# Fitting a nanobody to the helices and loop of a YqcC family protein

How can one small protein satisfy exposed nonpolar side chains, charged groups and bare backbone at once? That is the problem posed by this site on a YqcC family protein from Alteromonas, where helices border a long loop. Burying nonpolar surface is favorable, but a polar group stripped of water needs a new partner.

Target sequence: MVNQVYQDMASAIETLVLLMDNEGLWPSTNSTDAEPSETALRSQVPFALDTMGFESWLAYVFIPKMKHILSAQMPIPSMSITPAAEQYFTQAPPAILDQLKTIDGLSSKANLNE

Starting nanobody (VHH): DVQLQASGGGSVQAGGSLRLSCVASQNLSLFIMMGWYRQVPGSQRERVALIRFRRSEVAGSVEGRFTISRDNAKNSIYLQMNNLKPEDSAVYYCRAFFLGYYWGQGTQVTVSS

Predicted structure:
């Protein structure tokens, strides 16, 4: 059901947030990388790699966008984030990579059956 | 879309306390970042306290004196300011991130010697 896929994705996004928090992936408050500028957020480059690190893109672009999509019951986009994470996420924690694989899988399921 | 309403400023003598409130027009669970900033005329706004996900941090200059908190049921964040000093006098702004940055209007805090 559409509601179940949304519930599964919402849970997966919350798990990603908890995993990133546990791994200490947020820059310190006295770093300019801790709060991307409005210009950085508007990057036209995939994953905003020209303006921020991959973990910042997850925190400030991906996660907020997904929370919005789910809360507004908008169509879940087809996505494949894991390959970019493997390439650009320096020393990515395995638990986070596994969670991104789960999220990619849920997006595929949402787009095949619904 | 997001509106932030800050309140609670005022005048207080050094050593006193104030509690600032910021009410959001959206469910707080949607924000990945919420915080308080302050500005003295002629200077840039500086970060005072921040909540990101499940962690809170305060600037070194206010550590031990200020505490940031939230009440999800009231869609509000708070800044509890204790042992206030004249150098804490500023306009205080709340700020949040949800698909971009949003600022509340300022509330004046004045600490007299």
């Amino acid at each position: 059901m559409v509601n179940q896929v949304y519930q599964d994705m919402a849970s997966a996004i919350e798990t990603l947030v908890l995993l990133m928090d546990n791994e200490g992936l947020w820059p310190s408050t006295n770093s300019t990388d801790a709060e991307p500028s409005e210009t950085a957020l508007r990057s036209q480059v995939p994953f905003a790699l020209d303006t921020m690190g991959f973990e910042s893109w997850l925190a400030y672009v991906f996660i907020p966008k997904m929370k919005h999509i789910l809360s507004a019951q908008m169509p879940i986009p087809s996505m494949s984030i894991t390959p970019a994470a493997e390439q650009y996420f320096t020393q990515a924690p395995p638990a986070i990579l596994d969670q991104l694989k789960t999220i990619d899988g849920l997006s595929s399921k949402a787009n095949l059956n619904e | 879309d997001v509106q932030l309403q800050a309140s609670g400023g005022g005048s207080v003598q050094a050593g006193g306390s104030l509690r600032l409130s910021c009410v959001a027009s959206q469910n707080l669970s949607l924000f990945i970042m919420m915080g308080w900033y302050r500005q003295v005329p002629g200077s840039q706004r500086e970060r005072v306290a921040l909540i990101r996900f499940r962690r809170s941090e305060v600037a070194g200059s206010v550590e031990g004196r200020f505490t940031i908190s939230r009440d999800n049921a009231k869609n509000s964040i708070y800044l509890q300011m204790n042992n206030l000093k004249p150098e804490d006098s500023a306009v205080y702004y709340c700020r949040a991130f949800f698909l971009g940055y949003y600022w509340g209007q300022g509330t004046q805090v004045t600490v007299s010697s």

All structures and outcomes here are computed, and none has been measured. Residues are numbered sequentially along each chain, without an antibody numbering scheme. Substitutions are always in the binder, and each round is compared with the template, the best design so far.

Initially, the binder's CDR1 lies against target Y60, P64 and K67. CDR2 meets target V17, D21 and the loop around W26, while CDR3 reaches from target E35 to H68.

## Round 1: R52V+E57S+F98L

In CDR2, R52 hydrogen-bonds to the backbone of target P27 and A34, and E57 to target T29. In CDR3, F98 rests on target H68. Predicted affinity decreases, and the model cannot place the variant reliably. All three side chains shrink, but their effects cannot be separated.

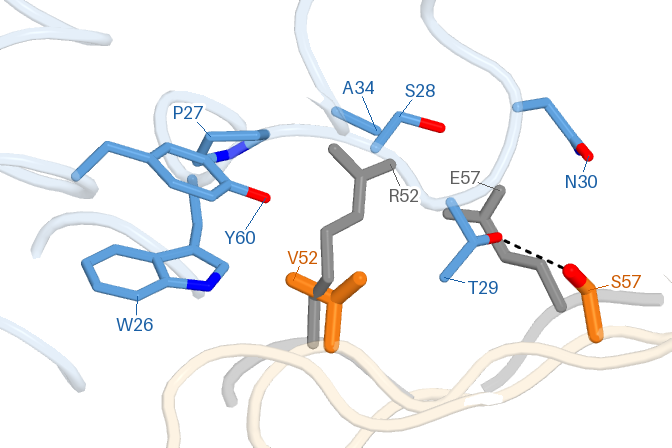
R52V and E57S near target P27, T29 and A34, with old side chains gray, new ones orange and target residues blue. The close-ups each come from a single predicted structure, whose polar contacts are dashed; the text goes by what most predictions agree on, which may be fewer bonds.

## Round 2: R52A

Only R52, with its two backbone partners, is replaced. Predicted affinity increases, and this variant becomes the template. Alanine merely grazes target W26 and P27. Binder R47 and E57 lose hydrogen bonds to target T29, but binder R54 gains a salt bridge to target D21 and a hydrogen bond to N22. Removing a long side chain may let CDR2 settle differently.

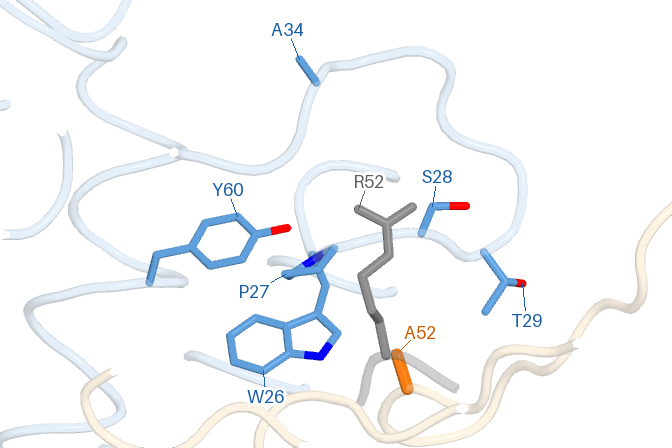
R52A beside target W26, P27 and A34.

## Round 3: A52P+G100L

A52 lightly touches target W26 and P27, as CDR3's G100 does target E38 and L41. Predicted affinity decreases sharply, with no dependable pose. Both substitutions restrict the backbone, and either could distort its loop.

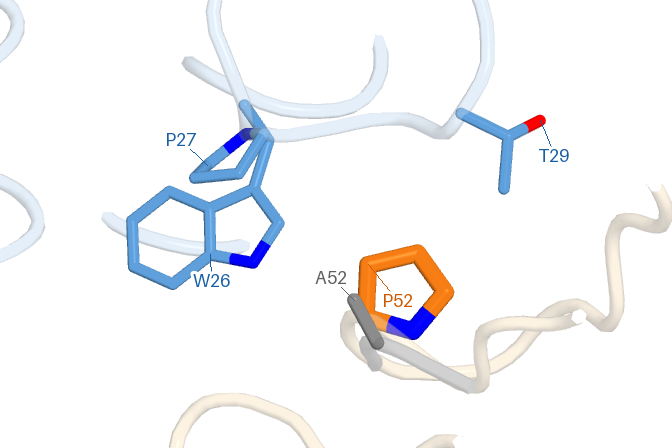
A52P near target W26, P27 and T29.

## Round 4: I32M+A52P+F97N

CDR1's I32 packs against target W26, Y60 and P64, A52 skims the target loop, and CDR3's F97 covers target L41, Y60 and P64. Predicted affinity is essentially unchanged, so the template stays. Methionine reaches target V17, I63 and K67, while asparagine and proline make only faint contact. Gains and losses may cancel. Proline 52 is tolerated here, which casts suspicion on G100L in round 3.

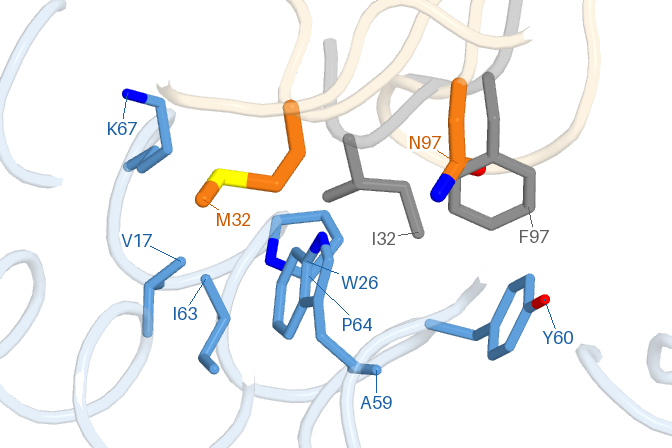
I32M and F97N among target W26, Y60, I63 and P64.

## Round 5: L30P+R54T

CDR1's L30 leans on target K67, and CDR2's R54 pairs with target D21 and N22. The result is a large decrease in predicted affinity and no trustworthy pose. Threonine cannot form a salt bridge, and proline may bend CDR1, so either could be responsible.

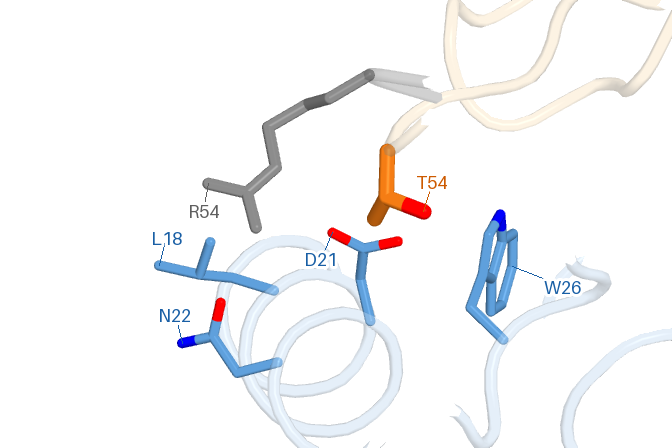
R54T laid onto the template's pose, near target D21 and N22.

## Round 6: L50P+R55I

In CDR2, L50 brushes target T29, while R55 binds both the carboxylate and the backbone of target D21. Predicted affinity decreases steeply, and the binder's position is uncertain. Isoleucine offers no charge to the aspartate, and proline could disrupt the strand entering CDR2.

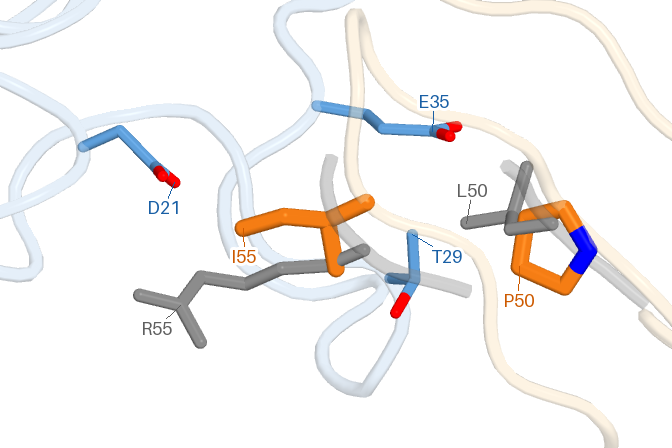
R55I and L50P with target D21, T29 and E35.

## Round 7: I32T+M33F

In CDR1, I32 sits on target W26, Y60 and P64, and M33 on target E35. Predicted affinity increases, and both substitutions enter the template. T32 hydrogen-bonds through its own backbone to target W26 and also bonds to the backbone of target A59, while F33 makes only light contacts. A small polar residue plausibly suits this exposed backbone, although the pair shares the credit.

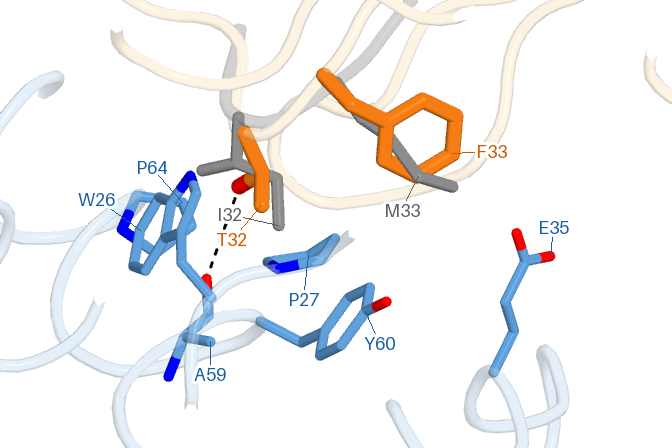
I32T and M33F near target W26, E35, A59 and Y60.

## Round 8: A52R+F53V

A52 has little contact with the target loop, whereas its neighbor F53 packs against target V17, L18 and D21. Here predicted affinity decreases. Arginine bonds to the backbone of target W26, and valine touches target V17, D21 and W26 but misses L18. The new bond apparently fails to repay the lost packing.

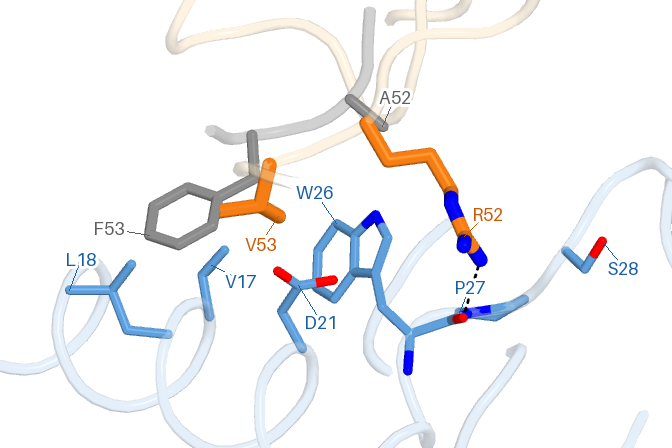
F53V and A52R beside target V17, L18, D21 and W26.

## Round 9: L50F+F53V

L50 now lies on target S28 and T29, and F53 on the helix bearing target V17. A large decrease in predicted affinity follows. F50 only grazes target P27, V53 touches target V17 and W26, and binder T32 loses both hydrogen bonds. The disturbance seems to spread from CDR2 into CDR1.

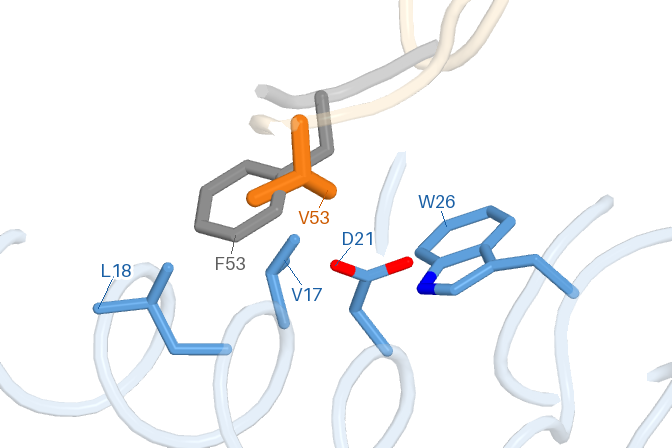
F53V with target V17, L18, D21 and W26.

## Round 10: R54F+R95N

R54 now makes only slight contact with target E14 and L18, while CDR3's R95 forms a salt bridge with target E35. Predicted affinity decreases greatly, and no reliable complex emerges. Two positive charges facing acidic residues disappear together, a likely cost.

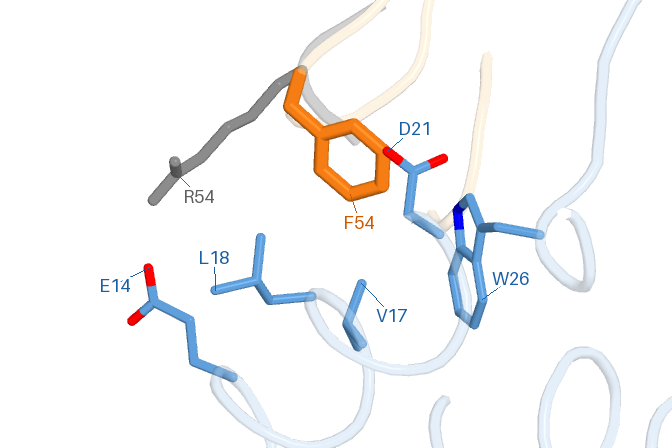
R54F laid onto the template's pose, near target E14, L18 and D21.

## Round 11: F53V

The ring covering target V17, L18 and D21 is the only thing replaced. Predicted affinity decreases sharply. Valine reaches just target V17, and binder T32 again loses its hydrogen bonds. With alanine at 52, valine seems too small to hold the arrangement together. The milder loss in round 8 suggests that R52 partly compensates.

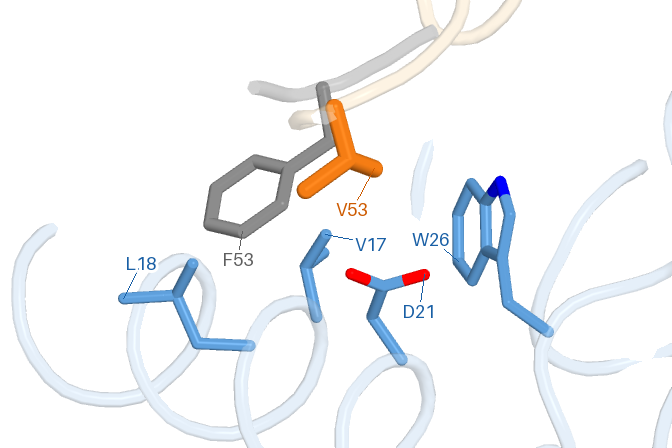
F53V facing target V17, L18 and D21.

## Round 12: R95N

R95, the partner of target E35, changes alone. The decrease in predicted affinity is large. Asparagine scarcely touches target T29, the binder shifts, and its L30 and T32 lose contacts with target K67 and W26. The salt bridge probably anchors the whole pose, and its loss could suffice to explain round 10.

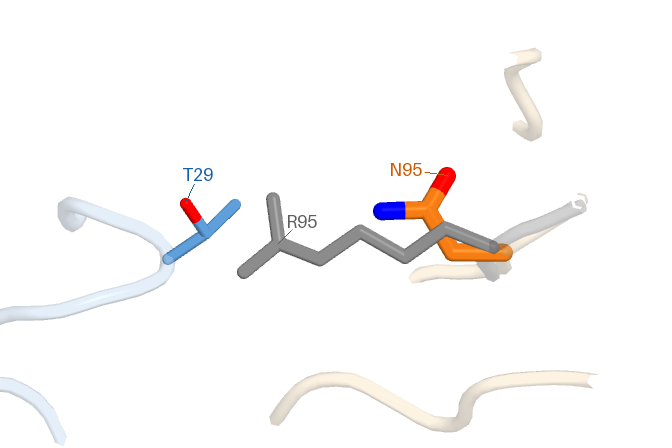
R95N near target T29, with the old binder laid onto the new pose.

## Round 13: T32F

T32 packs on target W26 and P27 and hydrogen-bonds to target W26 and A59. Predicted affinity decreases steeply, leaving no credible pose. Phenylalanine lacks a hydroxyl, but isoleucine and methionine were accommodated without one, so the rigid ring's bulk is the likelier problem.

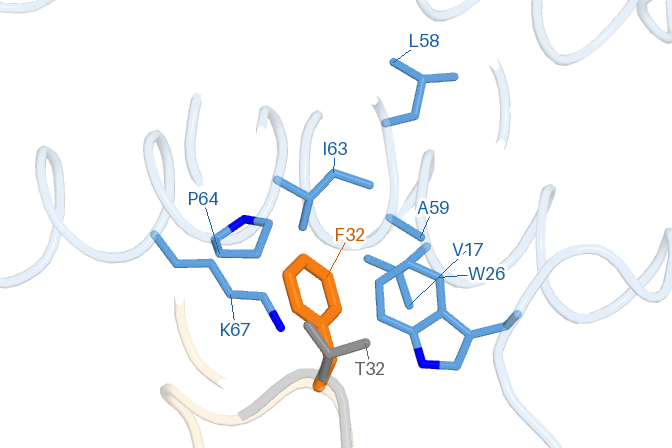
T32F laid onto the template's pose, among target W26, A59, I63 and P64.

## Round 14: F53I

Isoleucine replaces the phenylalanine lying on target V17, L18 and D21. Predicted affinity decreases by a wide margin. Like valine, it touches only target V17, and binder T32 loses its bond to target W26. In this template, hydrophobicity evidently cannot replace the ring's reach.

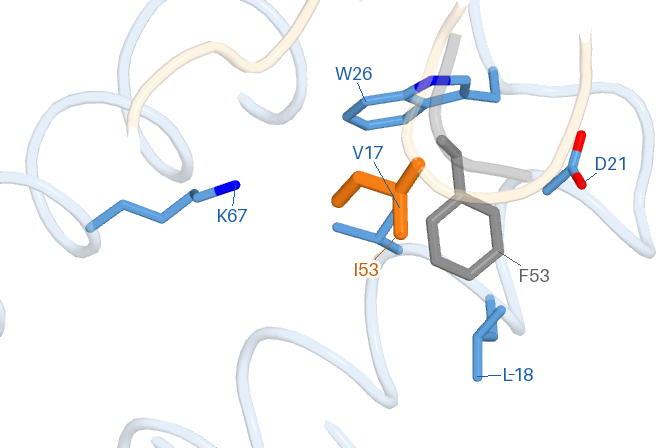
I53 in place of F53, near target V17, L18 and D21.

## Round 15: R55I+G100D+Y101K

R55 engages target D21 and the backbone of W26 and P27. G100 grazes target E38 and L41, and Y101 packs along target E35, P36, E38 and L41, adding hydrogen bonds. Predicted affinity decreases greatly, and placement is unreliable. Possible causes include the lost salt bridge, the lost ring and an aspartate near target E38.

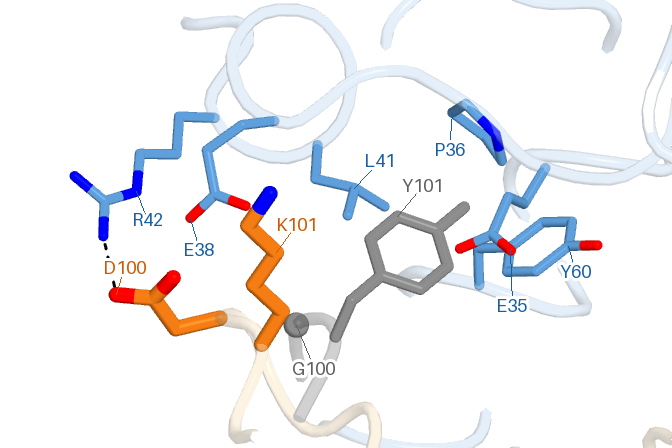
Y101K and G100D beside target E35, P36, E38 and L41.

## Round 16: L50W+E57P+F97W

L50 and E57 contact target S28 and T29, with E57 supplying hydrogen bonds, and F97 rests on target L41 and Y60. Predicted affinity decreases. W50 reaches target N30 and S31, and W97 adds target P64 and a bond to the backbone of target Y60. However, P57 hardly touches target T29, and binder T32 loses its hydrogen bonds. These polar losses may outweigh the added packing.

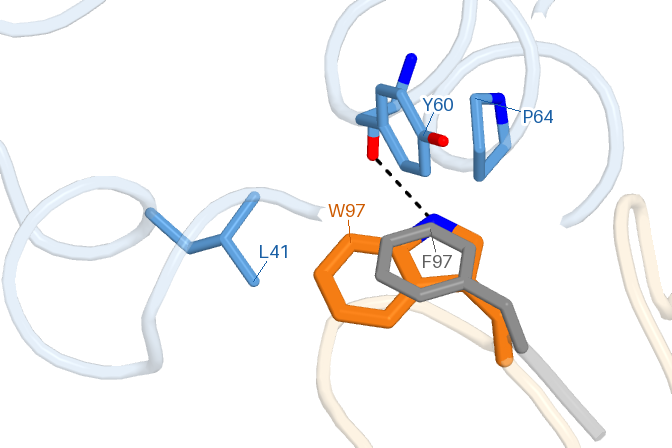
F97W against target L41, Y60 and P64.

## Round 17: S29N+L99H+Y101W

The backbone of CDR1's S29 bonds to target K67, L99 packs on target P64, K65 and H68, and Y101 lines target E35 through L41. A large decrease in predicted affinity comes with an uncertain pose. Histidine may suit leucine's niche poorly, or tryptophan may crowd tyrosine's, but neither is tested alone.

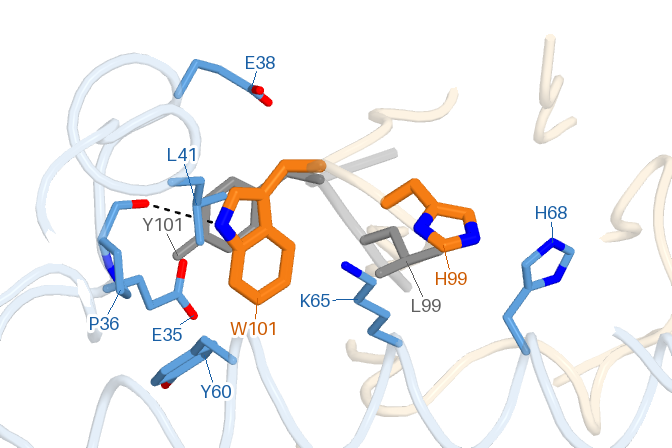
Y101W and L99H near target P36, E38, K65 and H68.

## Round 18: A52R+F53V+V58Y

A52 skims target W26 and P27, F53 covers target V17, L18 and D21, and CDR2's V58 has no stable target contact. Predicted affinity increases, and all three substitutions join the template. R52 hydrogen-bonds to the backbone of target P27 and to target Y60, while V53 packs on target V17, D21 and W26.

Only V58Y distinguishes this variant from round 8, so it makes the difference in this combination. Yet Y58 has no stable target contact either. It might act by shaping CDR2, but the contacts do not show how.

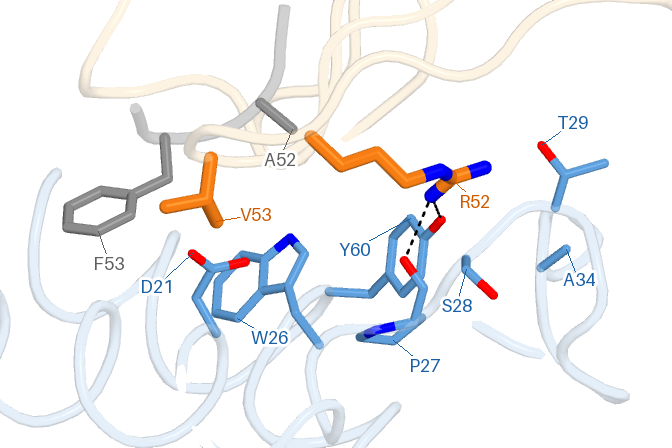
F53V and A52R among target D21, W26, P27 and Y60.

## Round 19: E57D

E57 packs on target S28 and T29 and hydrogen-bonds to both the side chain and the backbone of T29. Predicted affinity decreases. Aspartate makes no lasting contact, and binder R52 loses its bond to target Y60. The charge is the same, so the shorter reach is the probable cause.

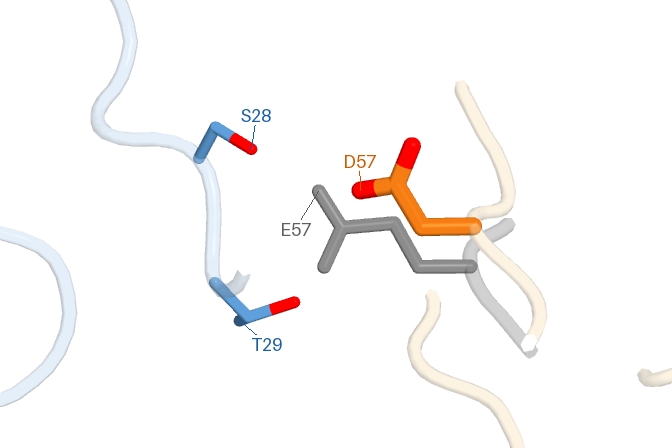
E57D beside target S28 and T29.

## The resulting design

The best design overall is that of round 18. It carries I32T+M33F+F53V+V58Y, with arginine restored at 52. Its predicted affinity is far above that of the starting nanobody, and its interface is modelled with confidence.

Final sequence: DVQLQASGGGSVQAGGSLRLSCVASQNLSLFTFMGWYRQVPGSQRERVALIRVRRSEYAGSVEGRFTISRDNAKNSIYLQMNNLKPEDSAVYYCRAFFLGYYWGQGTQVTVSS

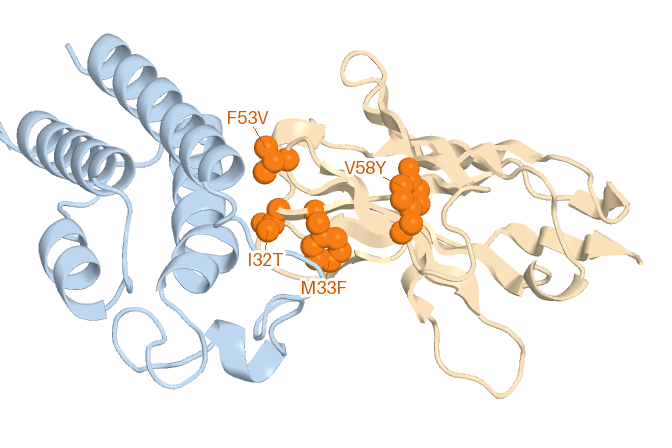
The final complex, with the target pale blue, the binder pale orange and side chains that differ from the start as orange spheres.

## What this target asks of a binder

The predictions favor positive charge opposite the target's acids: binder R95 at target E35 and, on less direct evidence, binder R54 and R55 at target D21. They favor polar groups of the right length elsewhere, with a compact threonine at binder 32 beside target W26 and A59, and glutamate at binder 57 reaching target T29.

Binder L30, F97, F98, L99 and Y101 supply packing from target P36 and L41 across to Y60, P64, K67 and H68, though none is tested alone.

Binder positions 52, 53 and 58 are best chosen together. With A52, the predictions favor phenylalanine at 53, and valine comes out ahead only alongside both R52 and Y58. They disfavor neutralizing 95, shortening 57, placing a ring at 32 and shrinking 53 on its own.